# Substitutions in a minibinder against a Flavobacterium DUF4252 protein

A tyrosine near the end of the target chain lies on a sheet of mixed hydrophobic and polar side chains, where an arginine and a leucine of the starting binder meet it. The target is a DUF4252 domain-containing protein from Flavobacterium, and the binder is a 63-residue miniprotein with two helices. All structures and binding effects described here are predicted by computation; none is a laboratory measurement.

Target sequence: MKKLYFIVTLLFLSTATFAQSDAILNFRQVVKEIPNQFDNLKKDLLQDNTEKNYKLYSSKIEDMPISKTIISISPKDGHVYIVTFNVEQMDSMMLRIFGSISQQYINELNEMVKSGNYKGRDYNSNGESITELTDAKDQLVLQYISSSKEHVLIFYGALTK

Starting binder sequence: HNPHFSPAQARRMEVLSLLREVIRLASKLEAALESGDASDEEIEELINELIDAAEKFEDAADQ

A model of the two together, with the target as the first chain:
């Protein structure tokens, strides 16, 4: 039996407002929080399932009208910061905005690899195109995943100090 | 035979894939409700899909 409040909470993750268009500053804020496992970015507790040992939070960084953000907390799997773009639901104006934003993300990922601090790879899996960054310890740092339905940024909180 | 991921990392990817599906369906339902163009049947189907996705995610998160 699924609880209606879980569904309702996810539907109202962010206010329906025009967000700032500075996608790269927001991206860099999230990267900066990787060592802190995004603890400074947590806003509203959306779901606390003590029995199943996970929590979901909204982010202090406001979503754009075209995005949804979740911070997922699991003792087993660590903390992740997920930004999704439901591209199949976008009209032509939203797609133009997203096209610009996605290009900025790709440019930033390339700069991170060029810095020498991260290793990048691209592959395809199950109809998805995946760009993946790992750190010097080969730990997963970031994934950019794209398909016909959605694009997703997943940032991974650092597990070692 | 995937040497790029440990079993623990593979499990992590599966749990996250299920969470992504929950978020995707919630966004789709929100858009359908806000537009007012979706039929009651389409809304009910989306709700049922979202419930199923949420159950799969919760089961996977529990191991």
């Amino acid at each position: 039996m699924k609880k209606l409040y879980f569904i309702v909470t996810l539907l109202f993750l962010s206010t329906a407002t025009f967000a700032q268009s500075d996608a790269i500053l927001n991206f860099r804020q999230v990267v900066k929080e990787i060592p802190n496992q995004f603890d400074n970015l947590k806003k509203d507790l959306l779901q606390d399932n003590t029995e199943k040992n996970y929590k979901l939070y909204s982010s202090k960084i406001e979503d754009m009208p075209i995005s949804k953000t979740i911070i997922s907390i699991s003792p087993k799997d660590g903390h992740v910061y997920i930004v999704t773009f439901n591209v199949e639901q976008m009209d032509s104006m939203m797609l133009r905005i997203f096209g610009s934003i996605s290009q900025q993300y790709i440019n930033e990922l390339n700069e991170m690899v060029k810095s020498g601090n991260y290793k990048g790879r691209d592959y395809n899996s199950n109809g998805e195109s995946i760009t993946e960054l790992t750190d010097a310890k080969d730990q997963l740092v970031l994934q950019y995943i794209s398909s016909s339905k959605e694009h997703v940024l997943i940032f991974y909180g650092a597990l070692t100090k | 035979h995937n040497p790029h991921f440990s079993p623990a990392q593979a499990r992590r990817m599966e749990v996250l894939s299920l969470l992504r599906e929950v978020i995707r369906l919630a966004s789709k339902l929100e858009a359908a409700l806000e537009s007012g163009d979706a039929s009651d049947e389409e809304i009910e189907e989306l709700i049922n899909e979202l419930i199923d996705a949420a159950e799969k995610f919760e089961d996977a998160a529990d191991q």

The binder's first helix crosses the sheet, reaching that tyrosine, Y156, and the target's L56, I70, V80 and I82. Its second helix meets target K52 and Y54. Each design below carries one substitution and is compared with the template, the best design up to that point.

## The two helices and the leading loop

In our computational screen, M13Q is predicted to weaken binding. Binder M13, in the first helix, only grazes target L140, Q143 and Y156. With glutamine there, the binder cannot be placed reliably, so no new contacts can be read. Such light contacts do not explain the loss, and the starting design remains the template.

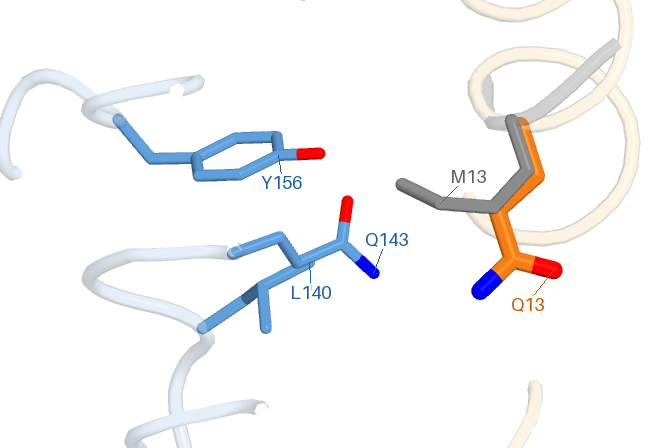
M13Q near target L140, Q143 and Y156, with the variant laid onto the earlier pose and the old side chain in gray, the new in orange and target residues in blue. Throughout, dashed lines are the polar contacts of just the one model drawn; the text follows the consensus of the predictions, so the two can differ.

Once I51D is in the sequence, predicted affinity is higher. In the binder's second helix, I51 rests against I7 in the target's hydrophobic amino-terminal stretch, whereas the aspartate just brushes target M1 and K2. A carboxylate may suit a position near lysine and solvent better than a hydrocarbon does, although no salt bridge appears. I51D enters the template.

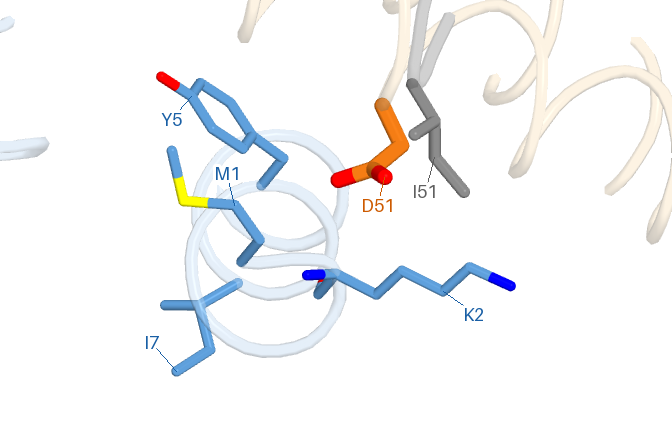
I51D with target M1, K2, Y5 and I7.

For N2P, the prediction is essentially unchanged affinity. Binder N2, in the loop preceding the first helix, lightly touches target R121. The proline instead skims target Y123, N124 and S125, while binder P3 settles against R121. This rearrangement at the rim brings no evident advantage, and the template retains N2.

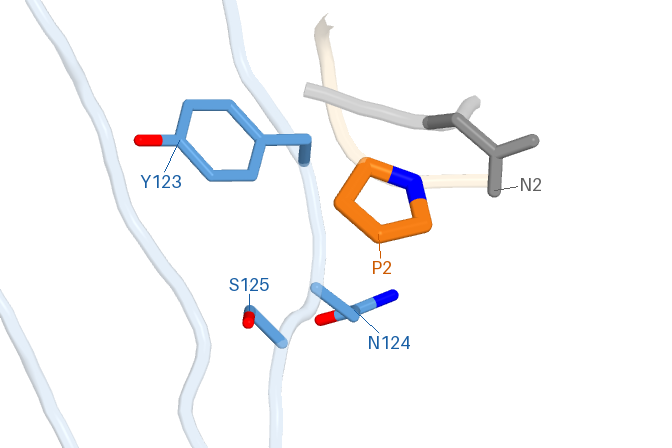
N2P beside target Y123, N124 and S125.

## The sheet and the chain ends

The computational screen predicts that L19Y greatly weakens binding. Binder L19 extends from the first helix onto target L56 and I82, and the variant yields no trustworthy binding arrangement. Tyrosine is probably too bulky for this spot, and its hydroxyl may lack a partner among the aliphatic side chains. Leucine stays.

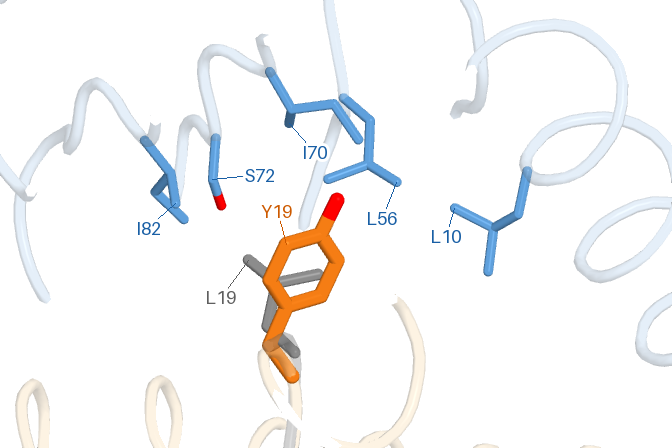
L19Y among target L10, L56, I70, S72 and I82.

With H1S in the sequence, expected affinity is about the same. The binder's terminal histidine makes only a glancing contact with target N124, and serine makes no persistent one. Elsewhere, binder E30 gains a hydrogen bond to target S14 and binder D51 moves against target K3, while binder E58 loses its hydrogen bond to target N49. The terminal side chain appears to contribute little, and the substitution is not adopted.

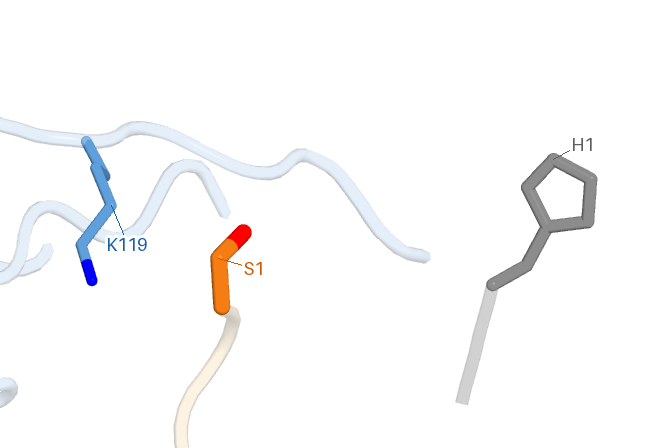
H1S and target K119, with the old binder laid onto the new pose.

L50F leaves modelled affinity much as it is. In the current template, L50 of the binder's second helix has no lasting contact with the target, whereas phenylalanine lies against target F6, I7 and L10. The chemistry is well matched, yet the added contact brings no clear benefit, perhaps because this stretch of the target is loosely positioned. The template keeps L50.

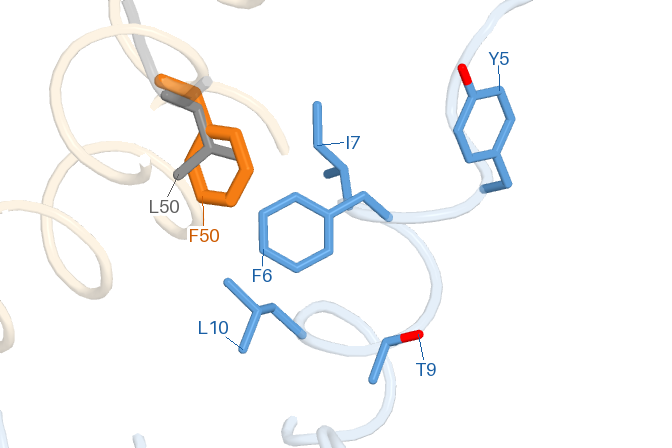
L50F alongside target Y5, F6, I7, T9 and L10.

In our computations, R20H is predicted to weaken binding severely. Binder R20, in the first helix, lies across target I145 and V152 and forms salt bridges with target E128 and E150. The histidine variant has no dependable pose. Shorter and mostly uncharged, histidine probably cannot both cover the hydrophobic residues and pair with the acids. R20 is retained.

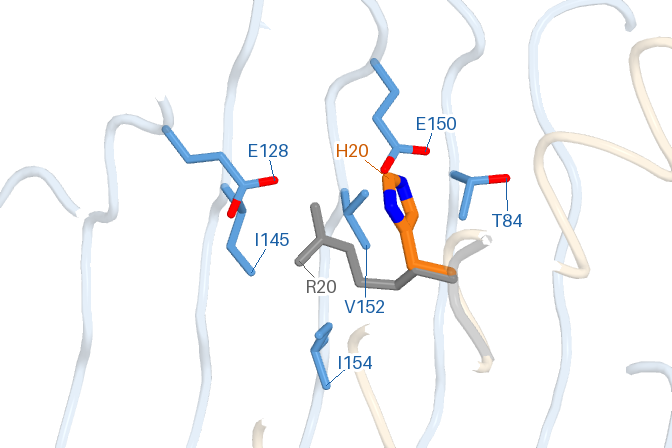
R20H near target T84, E128, I145, E150, V152 and I154, with the variant laid onto the earlier pose.

## Around target Y156 and Y123

Once M13Q is introduced into the template carrying D51, predicted affinity is higher. Here binder M13 only brushes target Y123, while glutamine hydrogen-bonds to target Q143 and Y156. Binder A61 also comes against target Y54, and the bond between binder E58 and target N49 is lost. An amide that can both donate and accept hydrogen bonds plausibly suits these polar partners. The same substitution fared worse in the starting design, so its benefit depends on the background, and the contacts do not show how the distant D51 matters. M13Q joins I51D in the template.

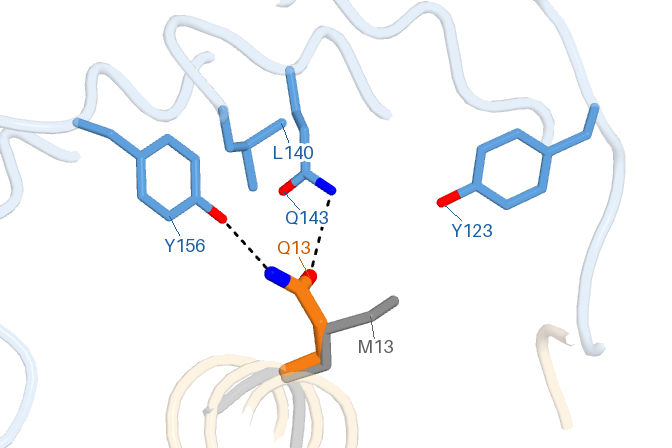
M13Q with target Y123, L140, Q143 and Y156.

As for F5Y, it has little effect on computed affinity. Binder F5, in the leading loop, sits loosely by target Y123, E132 and Q143, and the added hydroxyl hydrogen-bonds to Y123 and E132. Binder E30 gains contact with target L13, but binder H4 loses a hydrogen bond to target R121. The new bonds may do little more than replace bonds to water, and F5 is kept.

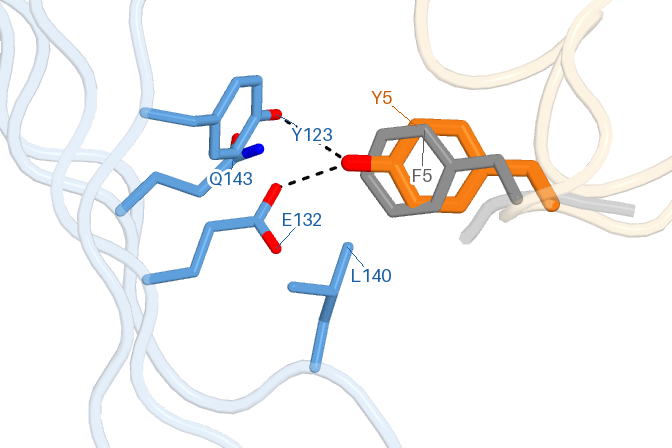
F5Y with target Y123, E132, L140 and Q143.

Our screen predicts that Q9E weakens binding substantially. Neither glutamine nor glutamate at this position, early in the binder's first helix, holds a contact with the target. Nevertheless the pose shifts: binder H4 leaves target R121, and binder R11 no longer lies close to the like charge of target K76. The added negative charge may act indirectly, but local contacts do not account for the size of the loss. Q9 remains.

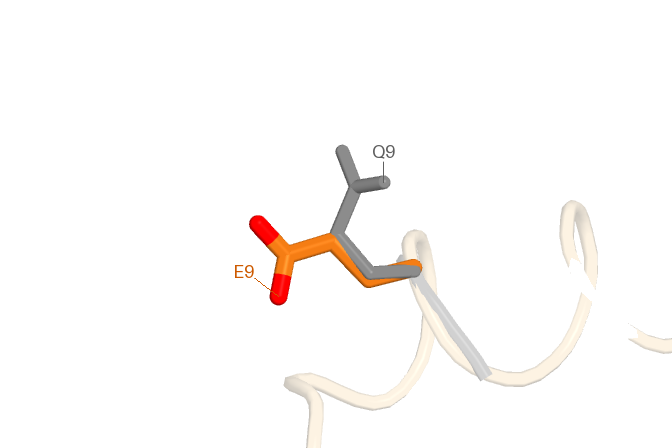
Q9E, with the old binder laid onto the new pose and no target residue close enough to be drawn.

## The K52 patch and the polar margins

With D62N in place, predicted affinity is about the same. Both aspartate and asparagine, near the end of the binder's second helix, rest against target K52, so the charge here seems dispensable. Binder H4 loses its hydrogen bond and packing with target R121 without an evident penalty. The template keeps D62.

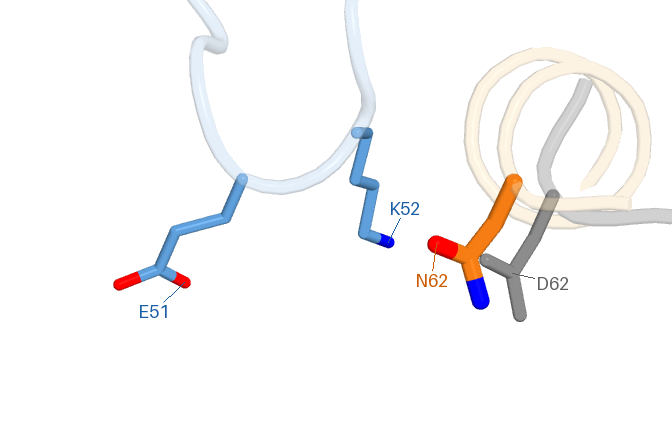
D62N next to target E51 and K52.

E58L sharply lowers modelled affinity for the target. Binder E58, also in the second helix, lies against target K52 and Y54 and hydrogen-bonds to the tyrosine. With leucine, no convincing complex emerges. A branched, nonpolar side chain is likely a poor match for this polar patch, and E58 stays.

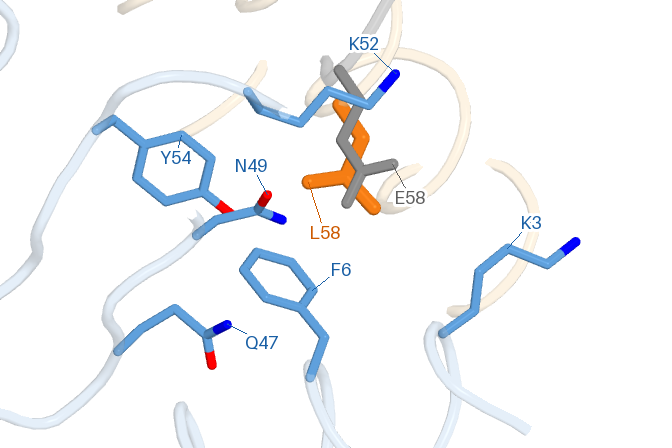
E58L among target K3, F6, Q47, N49, K52 and Y54.

In the computational screen, Q13E is predicted to weaken binding greatly. The hydrogen bonds from binder Q13 to target Q143 and Y156 give way to a different pose, in which the glutamate lies near the like charge of target E62. Glutamate has nearly the shape of glutamine but cannot donate a hydrogen bond. Since both methionine and glutamine can support the original pose, the negative charge is the likeliest cause. Q13 is retained.

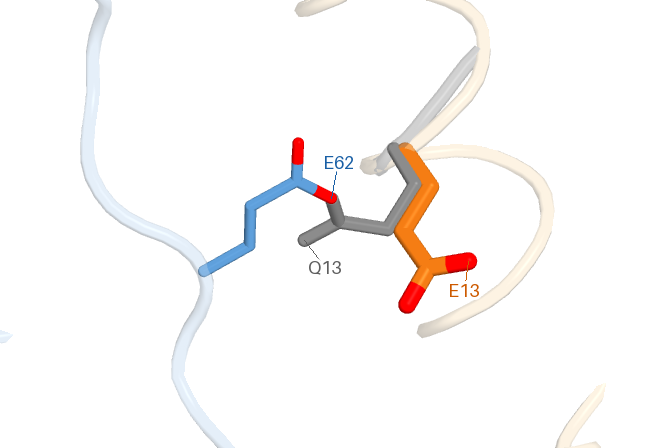
Q13E and target E62, with the old binder laid onto the new pose.

Once H4Q is in the sequence, expected affinity hardly changes. Binder H4, in the leading loop, lies against target R121 and hydrogen-bonds to it, while glutamine keeps no regular contact. As with D62N, losing this interaction costs little, which suggests that it is peripheral. The template is unchanged.

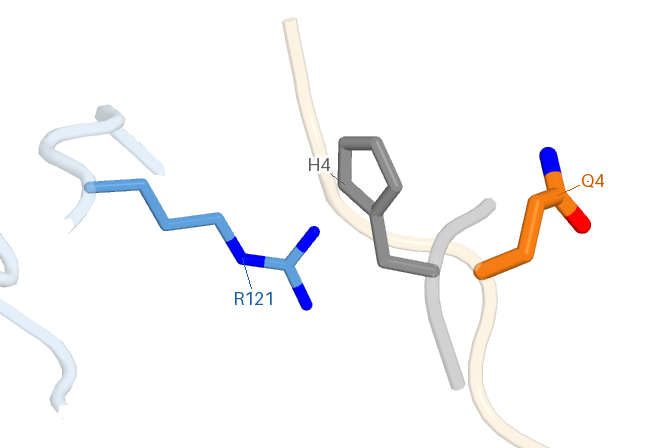
H4Q beside target R121.

R24K markedly reduces predicted affinity, although it preserves the charge. Binder R24, in the first helix, forms a salt bridge with target E88, has a backbone hydrogen bond with target N86, and lies against target K149 despite their like charges. Lysine merely grazes target E150, and the bond between binder H4 and target R121 also disappears. The reach and multiple donors of the guanidinium group are probably what this site requires. R24 stays.

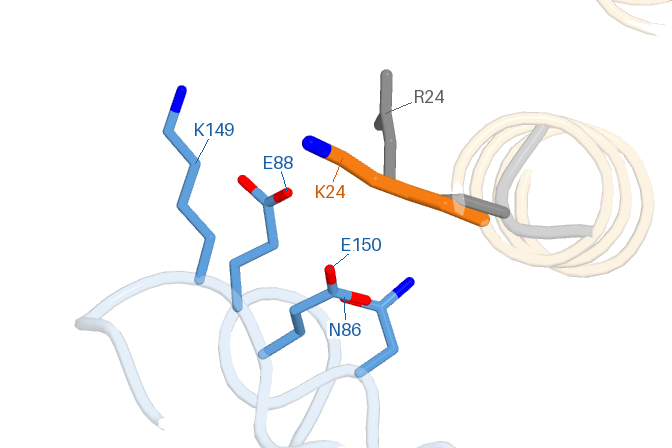
R24K with target N86, E88, K149 and E150.

Our computations predict that E58R leaves binding about the same. Arginine gives up the glutamate's hydrogen bond to target Y54 and only skims target K3, N49 and K52, while binder V15 gains contact with Y54. Neither the negative charge nor that hydrogen bond therefore seems essential. Together with E58L, this suggests a preference for a flexible side chain with a polar tip. The template keeps E58.

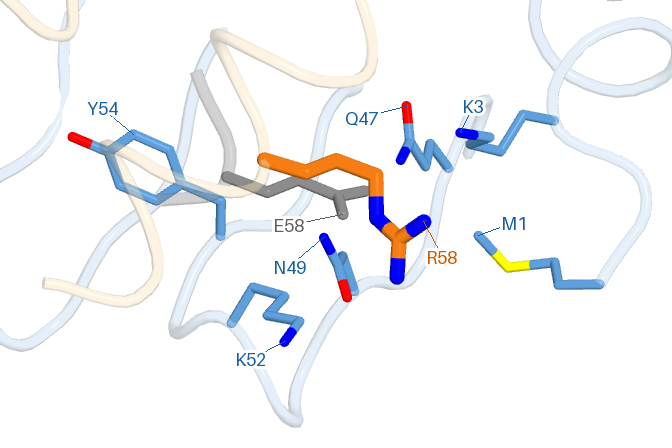
E58R among target M1, K3, Q47, N49, K52 and Y54.

With N2P added to the template carrying Q13 and D51, predicted affinity is higher. Binder N2 here rests against target Y123 and hydrogen-bonds to it, whereas proline touches it only lightly, so the contacts do not explain the gain. Proline may restrain the loop in a useful shape, but any such benefit depends on context, because N2P was neutral before Q13 was present. N2P enters the template.

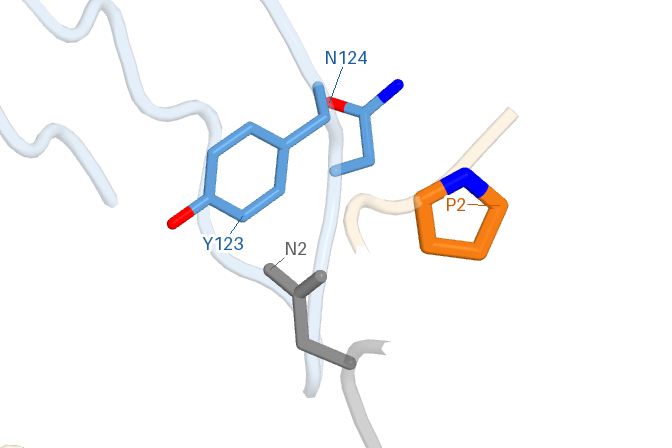
N2P near target Y123 and N124, with the old binder laid onto the new pose.

## The resulting interface

The best design overall combines N2P, M13Q and I51D. It is predicted to bind far better than the starting design, and its interface is modelled with confidence.

Final binder sequence: HPPHFSPAQARRQEVLSLLREVIRLASKLEAALESGDASDEEIEELINELDDAAEKFEDAADQ

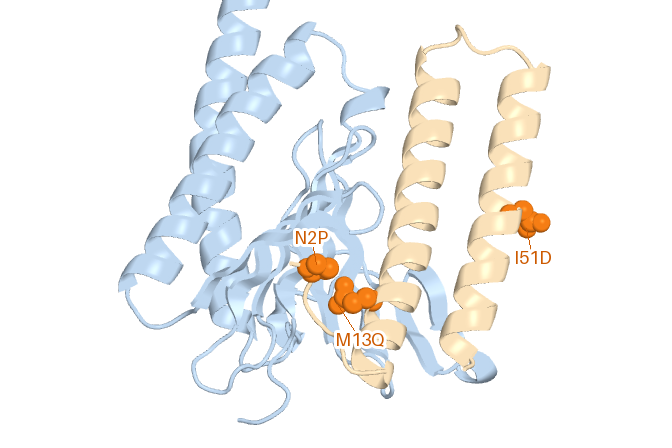
The whole final complex, with the target in pale blue, the binder in pale orange and the side chains that differ from the start as orange spheres.

The predictions favor a first helix that lays aliphatic side chains on the target's sheet: binder L16 on V80 and Y156, L19 on L56 and I82, and I23 on I70 and T84. Of these, only L19 was varied, and it does not tolerate tyrosine. They also favor arginine at binder position 20, reaching target E128 and E150, and at position 24, reaching target E88. Binder R11 and R12 at target D77, and E30 at target K68, add polar contacts that were not tested by substitution.

With aspartate at binder position 51, a neutral amide is favored at position 13, facing target Q143 and Y156, and with both present so is proline at position 2. Binder F57 and A61 cover target Y54, D59 pairs with target K52, and position 58 accepts a long polar side chain of either charge. Extra contacts from binder positions 5 and 50 bring no clear predicted gain. The predictions argue against glutamate at binder positions 9 and 13, leucine at 58, and shorter replacements for the arginines at 20 and 24.